Interviewer: The target is a Halobacterial output domain-containing protein from Chloroflexota.

Target sequence: MIRFERECRTPFSEVYTLYEDDQPQPQGRFDVHFYGRIIHATLCVSERYTTDEIQDIIADLDDELLDAIGLERDDFVVHVHQGREVGVFSGSAFEEGEEPGSEN

Starting minibinder: MSLAEIRARKRELFAQLAPINREAMRLTAVLKSLRRQVARSGGEEKADLKAQVLVKRVERKGVRNQNNPLRVELRALDEEEAAQ

Predicted complex (target, then binder):
Amino acid sequence: MIRFERECRTPFSEVYTLYEDDQPQPQGRFDVHFYGRIIHATLCVSERYTTDEIQDIIADLDDELLDAIGLERDDFVVHVHQGREVGVFSGSAFEEGEEPGSEN
Amino acid sequence: MSLAEIRARKRELFAQLAPINREAMRLTAVLKSLRRQVARSGGEEKADLKAQVLVKRVERKGVRNQNNPLRVELRALDEEEAAQ
């Protein structure tokens, strides 16, 4: 089962990290933007997920996240990418960019 | 198992998944329509529509859960195929 943990929140956006029950490492990232009655989002997930599993993850986000926090919407538009996180890069932490997350 | 046997079993599993996925997709369309109605409603009508959303979410979850044992077997077959 996929769990969603919020990383940050603004008046018009939220960012989540996705975890599976059986896996200690993150399995994806979900960035969502609130624009009127249309919710726009980007979902990045591991290459291990099939298209059917991605559809299930999107359904879980819609059902268990967006409904739970009361986001009313006419549509939920998700752009999906599959891959590995290369690293986390910041202006004050170039040294941290030398140790990207272990995907393998 | 031979590669031919693995592929035949995978085809059987996909044939079982297809109707389950079609029903889940149908319920997704129903939920999308209900959510739009919630967003444009008020008062007692909104409460009724929210209750309908909850019922349909539970229904779709039950349909999707039928996929779980089939996907476990598919992953095992994928691993066996890759080892050959």

All structures here are modelled, so every effect on binding is a prediction rather than a measurement.

The first step edits the binder with V38I and R64Y. What happens?

Designer: Val38 grazes target Glu72, while Arg64 forms salt bridges with target Asp56 and Asp60 and hydrogen-bonds to the Asp56 backbone. The calculation strongly disfavors the pair and finds no reliable placement, so the start remains the reference, our best design so far. Tyrosine probably cannot replace a positive charge between these carboxylates.

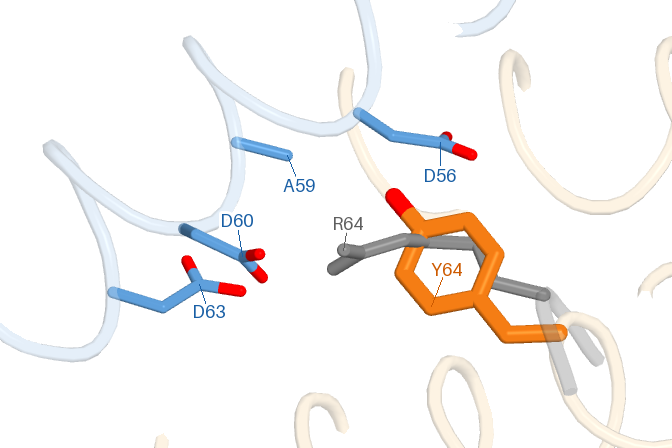
R64Y beside target Asp56 and Asp60, with the old side chain gray, the new one orange and target residues blue. Here and below, any dashes link polar atoms that lie close in one sampled model; the text counts only contacts that most of the models share.

Interviewer: What about V53I with R60L?

Designer: Val53 brushes target Asp67; Arg60 rests against target Ala59 and pairs with Asp63. The modelled interaction gets much weaker, and both edits are dropped. With the complex uncertain, the contacts cannot say which is responsible.

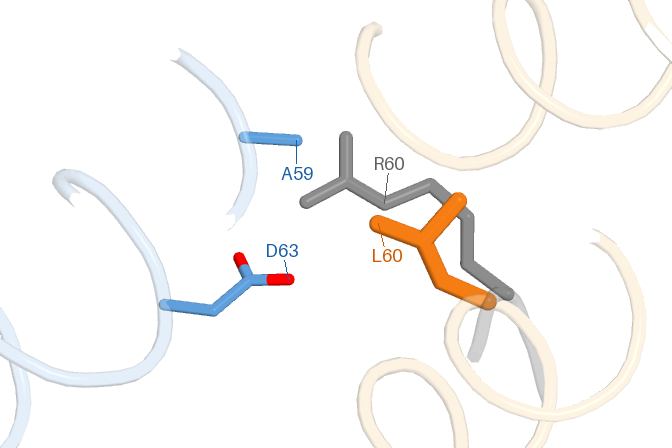
R60L beside target Ala59 and Asp63.

Interviewer: And R60E with R71K?

Designer: Arg60 pairs with target Asp63, and Arg71 with target Asp56 while lying against Asp52 and Glu53. This is computed to be highly unfavorable, with no dependable docking. Glutamate may be repelled by Asp63, and lysine may lack arginine's reach.

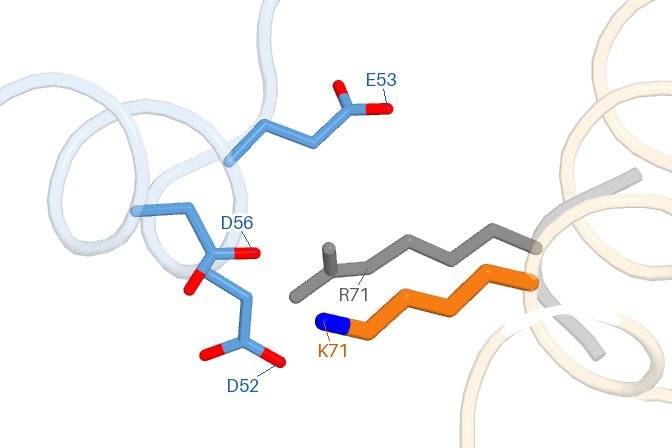
R71K near target Asp52, Glu53 and Asp56.

Interviewer: How do R35Q and A39R fare in the first helix?

Designer: Arg35 bridges to target Asp62, Asp63 and Asp67. Ala39 touches target Glu72, and its backbone hydrogen-bonds to target Arg37. The step is heavily disfavored by the calculation, leaving the geometry unresolved. Glutamine likely leaves the acidic cluster uncompensated, and the new arginine could crowd Arg37.

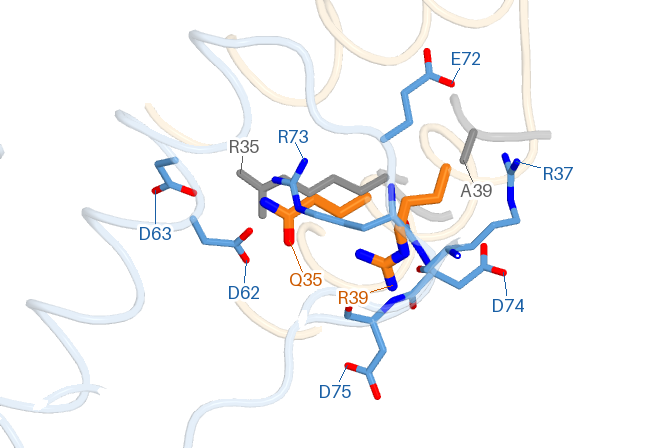
R35Q and A39R among target Arg37, Asp62, Asp63 and Glu72.

Interviewer: What do N21S and R40H do?

Designer: Asn21 hydrogen-bonds to target Asp52. Arg40 pairs with target Asp74 but sits near the target's positive Arg37. The modelled interaction gets stronger, and this becomes the reference. Ser21 has no steady contact, while His40 lies against Asp74 and hydrogen-bonds to it. A mostly neutral histidine may ease repulsion from Arg37, though the edits are not separated.

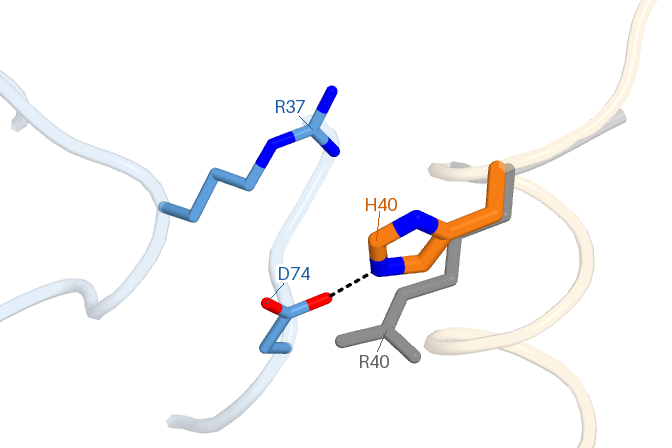
R40H beside target Arg37 and Asp74.

Interviewer: From there, what about R36E and K50R?

Designer: Arg36 leans on target Asp74; Lys50 has no lasting target partner. The calculation strongly disfavors the variant and cannot place it reliably. Putting one carboxylate beside another is the likely problem.

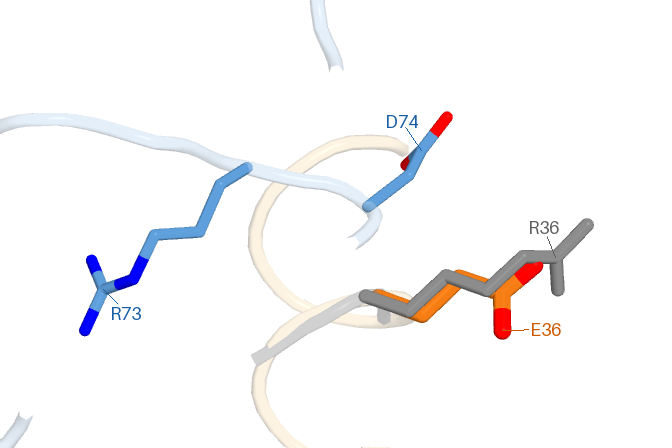
R36E near target Arg73 and Asp74.

Interviewer: And R36Q with V53A?

Designer: These alter Arg36's contact with target Asp74 and Val53's light touch on target Asp67. The modelled interaction is far weaker, with no clear arrangement. Since neutral glutamine also fares poorly, arginine's charge or length may matter here, although the smaller alanine could contribute.

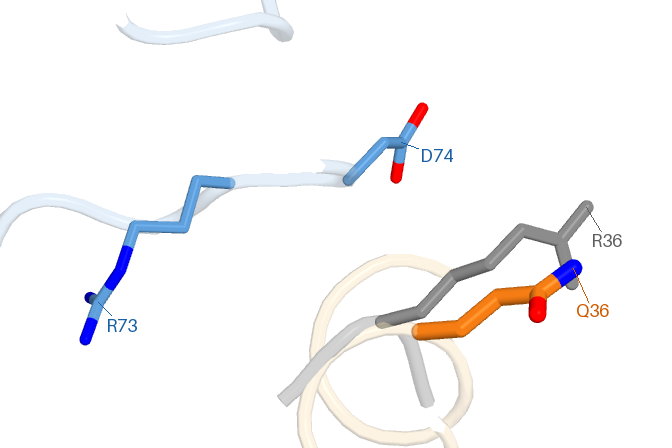
R36Q near target Arg73 and Asp74.

Interviewer: What comes of V38M and R57Y?

Designer: Val38 skims target Glu72. In the second helix, Arg57 pairs with target Asp67 and hydrogen-bonds to the backbone of Asp63. The combination is computed to be very unfavorable, and its placement is doubtful. A rigid, neutral ring probably cannot perform both of arginine's roles.

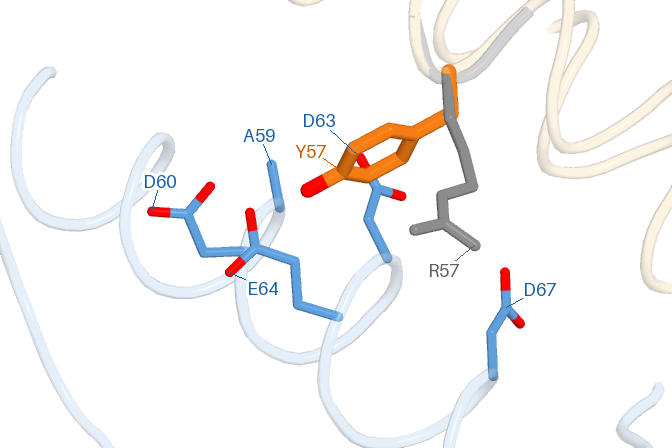
R57Y alongside target Asp63, Glu64 and Asp67.

Interviewer: How about K32R with R60E?

Designer: Lys32 forms a salt bridge with target Asp75, and Arg60 with target Asp63. The calculation sharply disfavors this step, giving no trustworthy complex. K32R preserves charge, so suspicion falls on the glutamate facing the target's acidic helix.

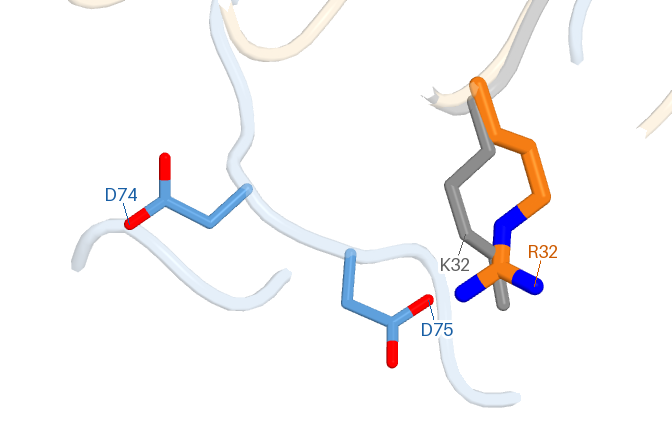
K32R beside target Asp74 and Asp75.

Interviewer: What follows from R35H and K46S?

Designer: Arg35 engages the target's Asp62, Asp63 and Asp67 cluster, and Lys46 pairs with target Glu72. The modelled interaction weakens greatly, and no convincing fit emerges. Both edits remove positive charges from acidic partners, so either could be responsible.

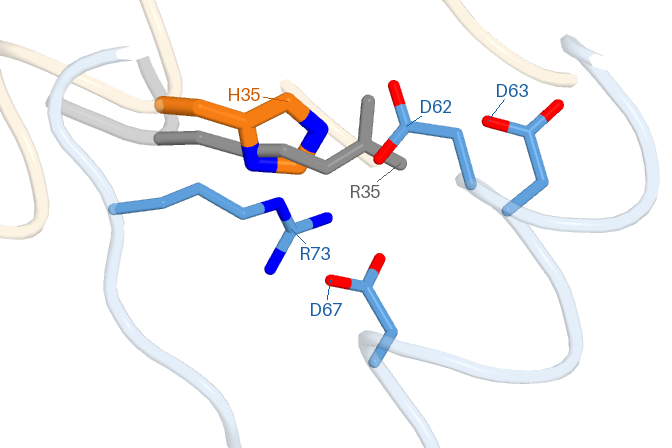
R35H among target Asp62, Asp63, Asp67 and Arg73.

Interviewer: And R64H with R71K?

Designer: Both arginines pair with target Asp56, and Arg64 also reaches target Asp60. The edits are computed to be strongly unfavorable, with the binder's position unsettled. Shorter side chains may fail to maintain the network around Asp56, even though lysine keeps its charge.

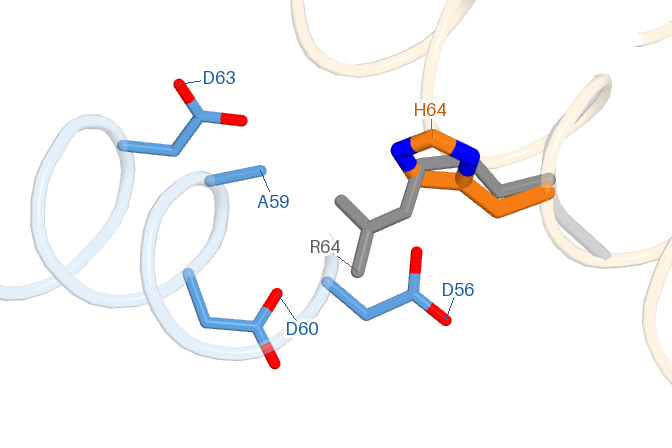
R64H near target Asp56, Ala59, Asp60 and Asp63.

Interviewer: What about A39S together with H40R?

Designer: Ala39's backbone hydrogen-bonds to target Arg37, and His40 hydrogen-bonds to target Asp74. The calculation disfavors this by a wide margin, so Ala39 and His40 stay. Ser39 keeps the backbone bond, adds hydrogen bonds to Arg37 and Asp74, and touches target Glu72 and Arg73. Arg40 regains its Asp74 salt bridge but again approaches Arg37. That repulsion, or the cost of burying a hydroxyl, may outweigh the added contacts, though neither clearly explains so large a drop.

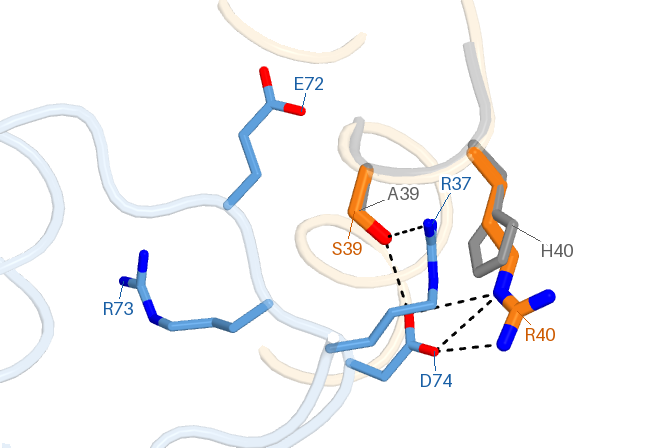
A39S and H40R beside target Arg37, Glu72, Arg73 and Asp74.

Interviewer: How do R57E and R64F compare with the reference?

Designer: Arg57 contacts target Asp63 and Asp67, while Arg64 spans target Asp56 and Asp60. The modelled interaction becomes much weaker, without a credible docking. Glutamate probably repels this acidic stretch, and phenylalanine offers it neither charge nor side-chain hydrogen bonds.

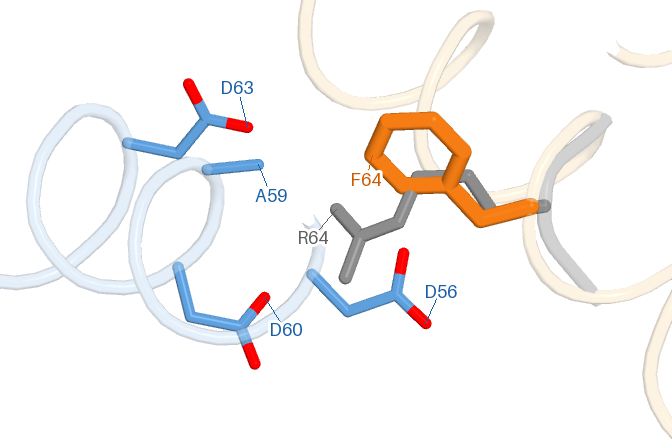
R64F near target Asp56, Ala59 and Asp60.

Interviewer: And R57K with R64N, at the same positions?

Designer: The same salt bridges are at stake, to target Asp67, Asp56 and Asp60. This is computed to be highly unfavorable, and the new contacts are uncertain. Asparagine is probably too short and lacks the charge, so we cannot tell whether lysine alone would be tolerated.

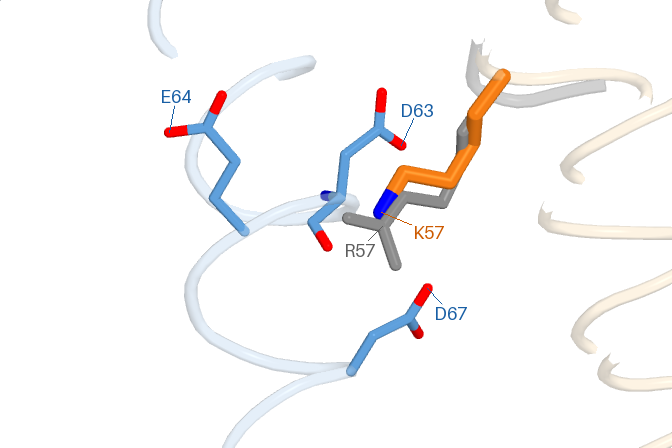
R57K alongside target Asp63, Glu64 and Asp67.

Interviewer: What happens with L17Q and K32G?

Designer: Both lie in the first helix, where Leu17 has no steady target contact and Lys32 pairs with target Asp75. The step is favored by the calculation, and both edits enter the reference. Gln17 just reaches target Asp52, and Gly32 has no regular partner.

Elsewhere, binder Ser21 gains a hydrogen bond and binder Arg71 a salt bridge to Asp52, while binder His40 hydrogen-bonds to target Arg37. The links from binder Ala39 to target Arg37 and binder Lys61 to target Glu64 disappear. Better engagement of Asp52 may outweigh the losses, but neither edit can claim sole credit.

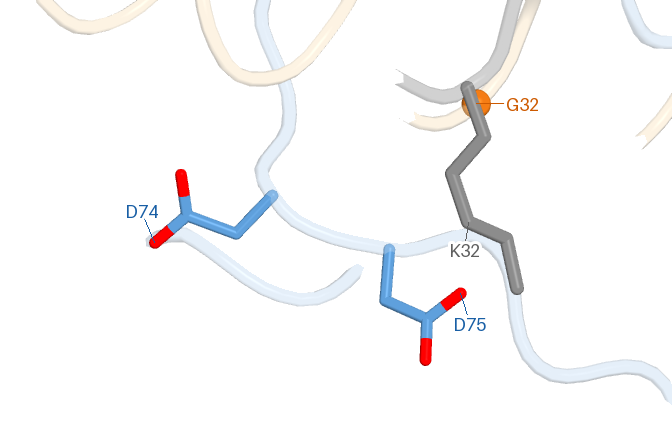
K32G beside target Asp74 and Asp75.

Interviewer: What about R60N with D78M?

Designer: Arg60 touches target Ala59 and pairs with Asp63; Asp78, late in the second helix, has no stable target partner. The modelled interaction strengthens, making this the reference. Asn60 only brushes Ala59, while Met78 settles against target Thr50. Binder Arg64 now also pairs with Asp63, and binder Gln17 and Ala39 rest against target Asp52 and Glu72, respectively.

Arg64 may cover for the lost arginine, while methionine adds packing and removes a negative charge near an acidic target. Their separate contributions remain unknown.

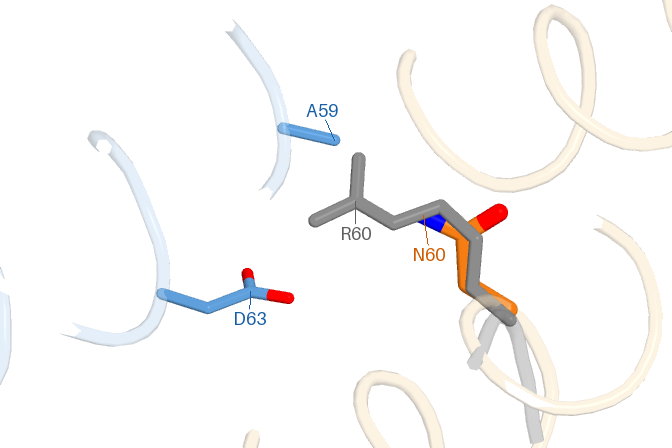
R60N beside target Ala59 and Asp63.

Interviewer: And R35Y with R64H?

Designer: Arg35 pairs with target Asp62, Asp63 and Asp67, and Arg64 now with target Asp56, Asp60 and Asp63. The calculation strongly disfavors the pair and yields no reliable complex, so the reference stands. Largely neutral rings probably cannot satisfy these clustered carboxylates.

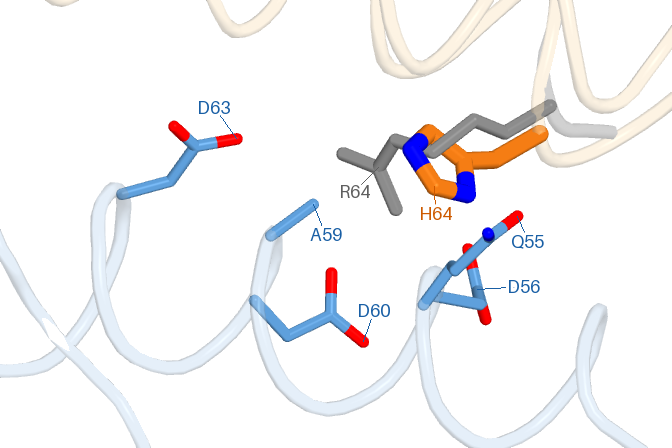
R64H among target Asp56, Ala59, Asp60 and Asp63.

Interviewer: Which design comes out best overall?

Designer: The one carrying L17Q, N21S, K32G, R40H, R60N and D78M. It is computed to be far more favorable than the start, with a confidently predicted interface.

Its sequence: MSLAEIRARKRELFAQQAPISREAMRLTAVLGSLRRQVAHSGGEEKADLKAQVLVKRVENKGVRNQNNPLRVELRALMEEEAAQ

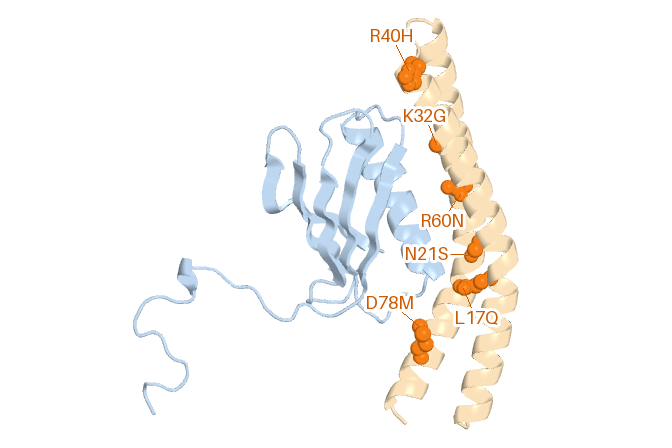
The final complex, with the target pale blue, the binder pale orange and side chains that differ from the start as orange spheres.

Interviewer: What does this target want from a binder?

Designer: The predictions favor long, positive side chains along its acidic helix. Binder Arg35 serves target Asp62, Asp63 and Asp67; binder Arg57 serves Asp67; binder Arg64 serves Asp56, Asp60 and Asp63; and binder Arg71 serves Asp52 and Asp56. Arginine likely suits them because its broad guanidinium group can engage neighboring carboxylates together. Binder Lys46, Lys61 and Arg75 add further salt bridges.

Near target Arg37 and Asp74, the favored binder combination is Arg36, small Ala39 and mostly neutral His40. Around target Asp52 it is polar Gln17, Ser21 and Asn67, with hydrophobic Met78 against target Thr50. Not every salt bridge is needed, since the best design gives up those at binder positions 32 and 60.

The predictions argue against glutamate at binder positions 36, 57 and 60, and against rings or shorter side chains replacing Arg35, Arg57, Arg64 or Arg71. Because every step pairs edits, each single-position preference remains an inference.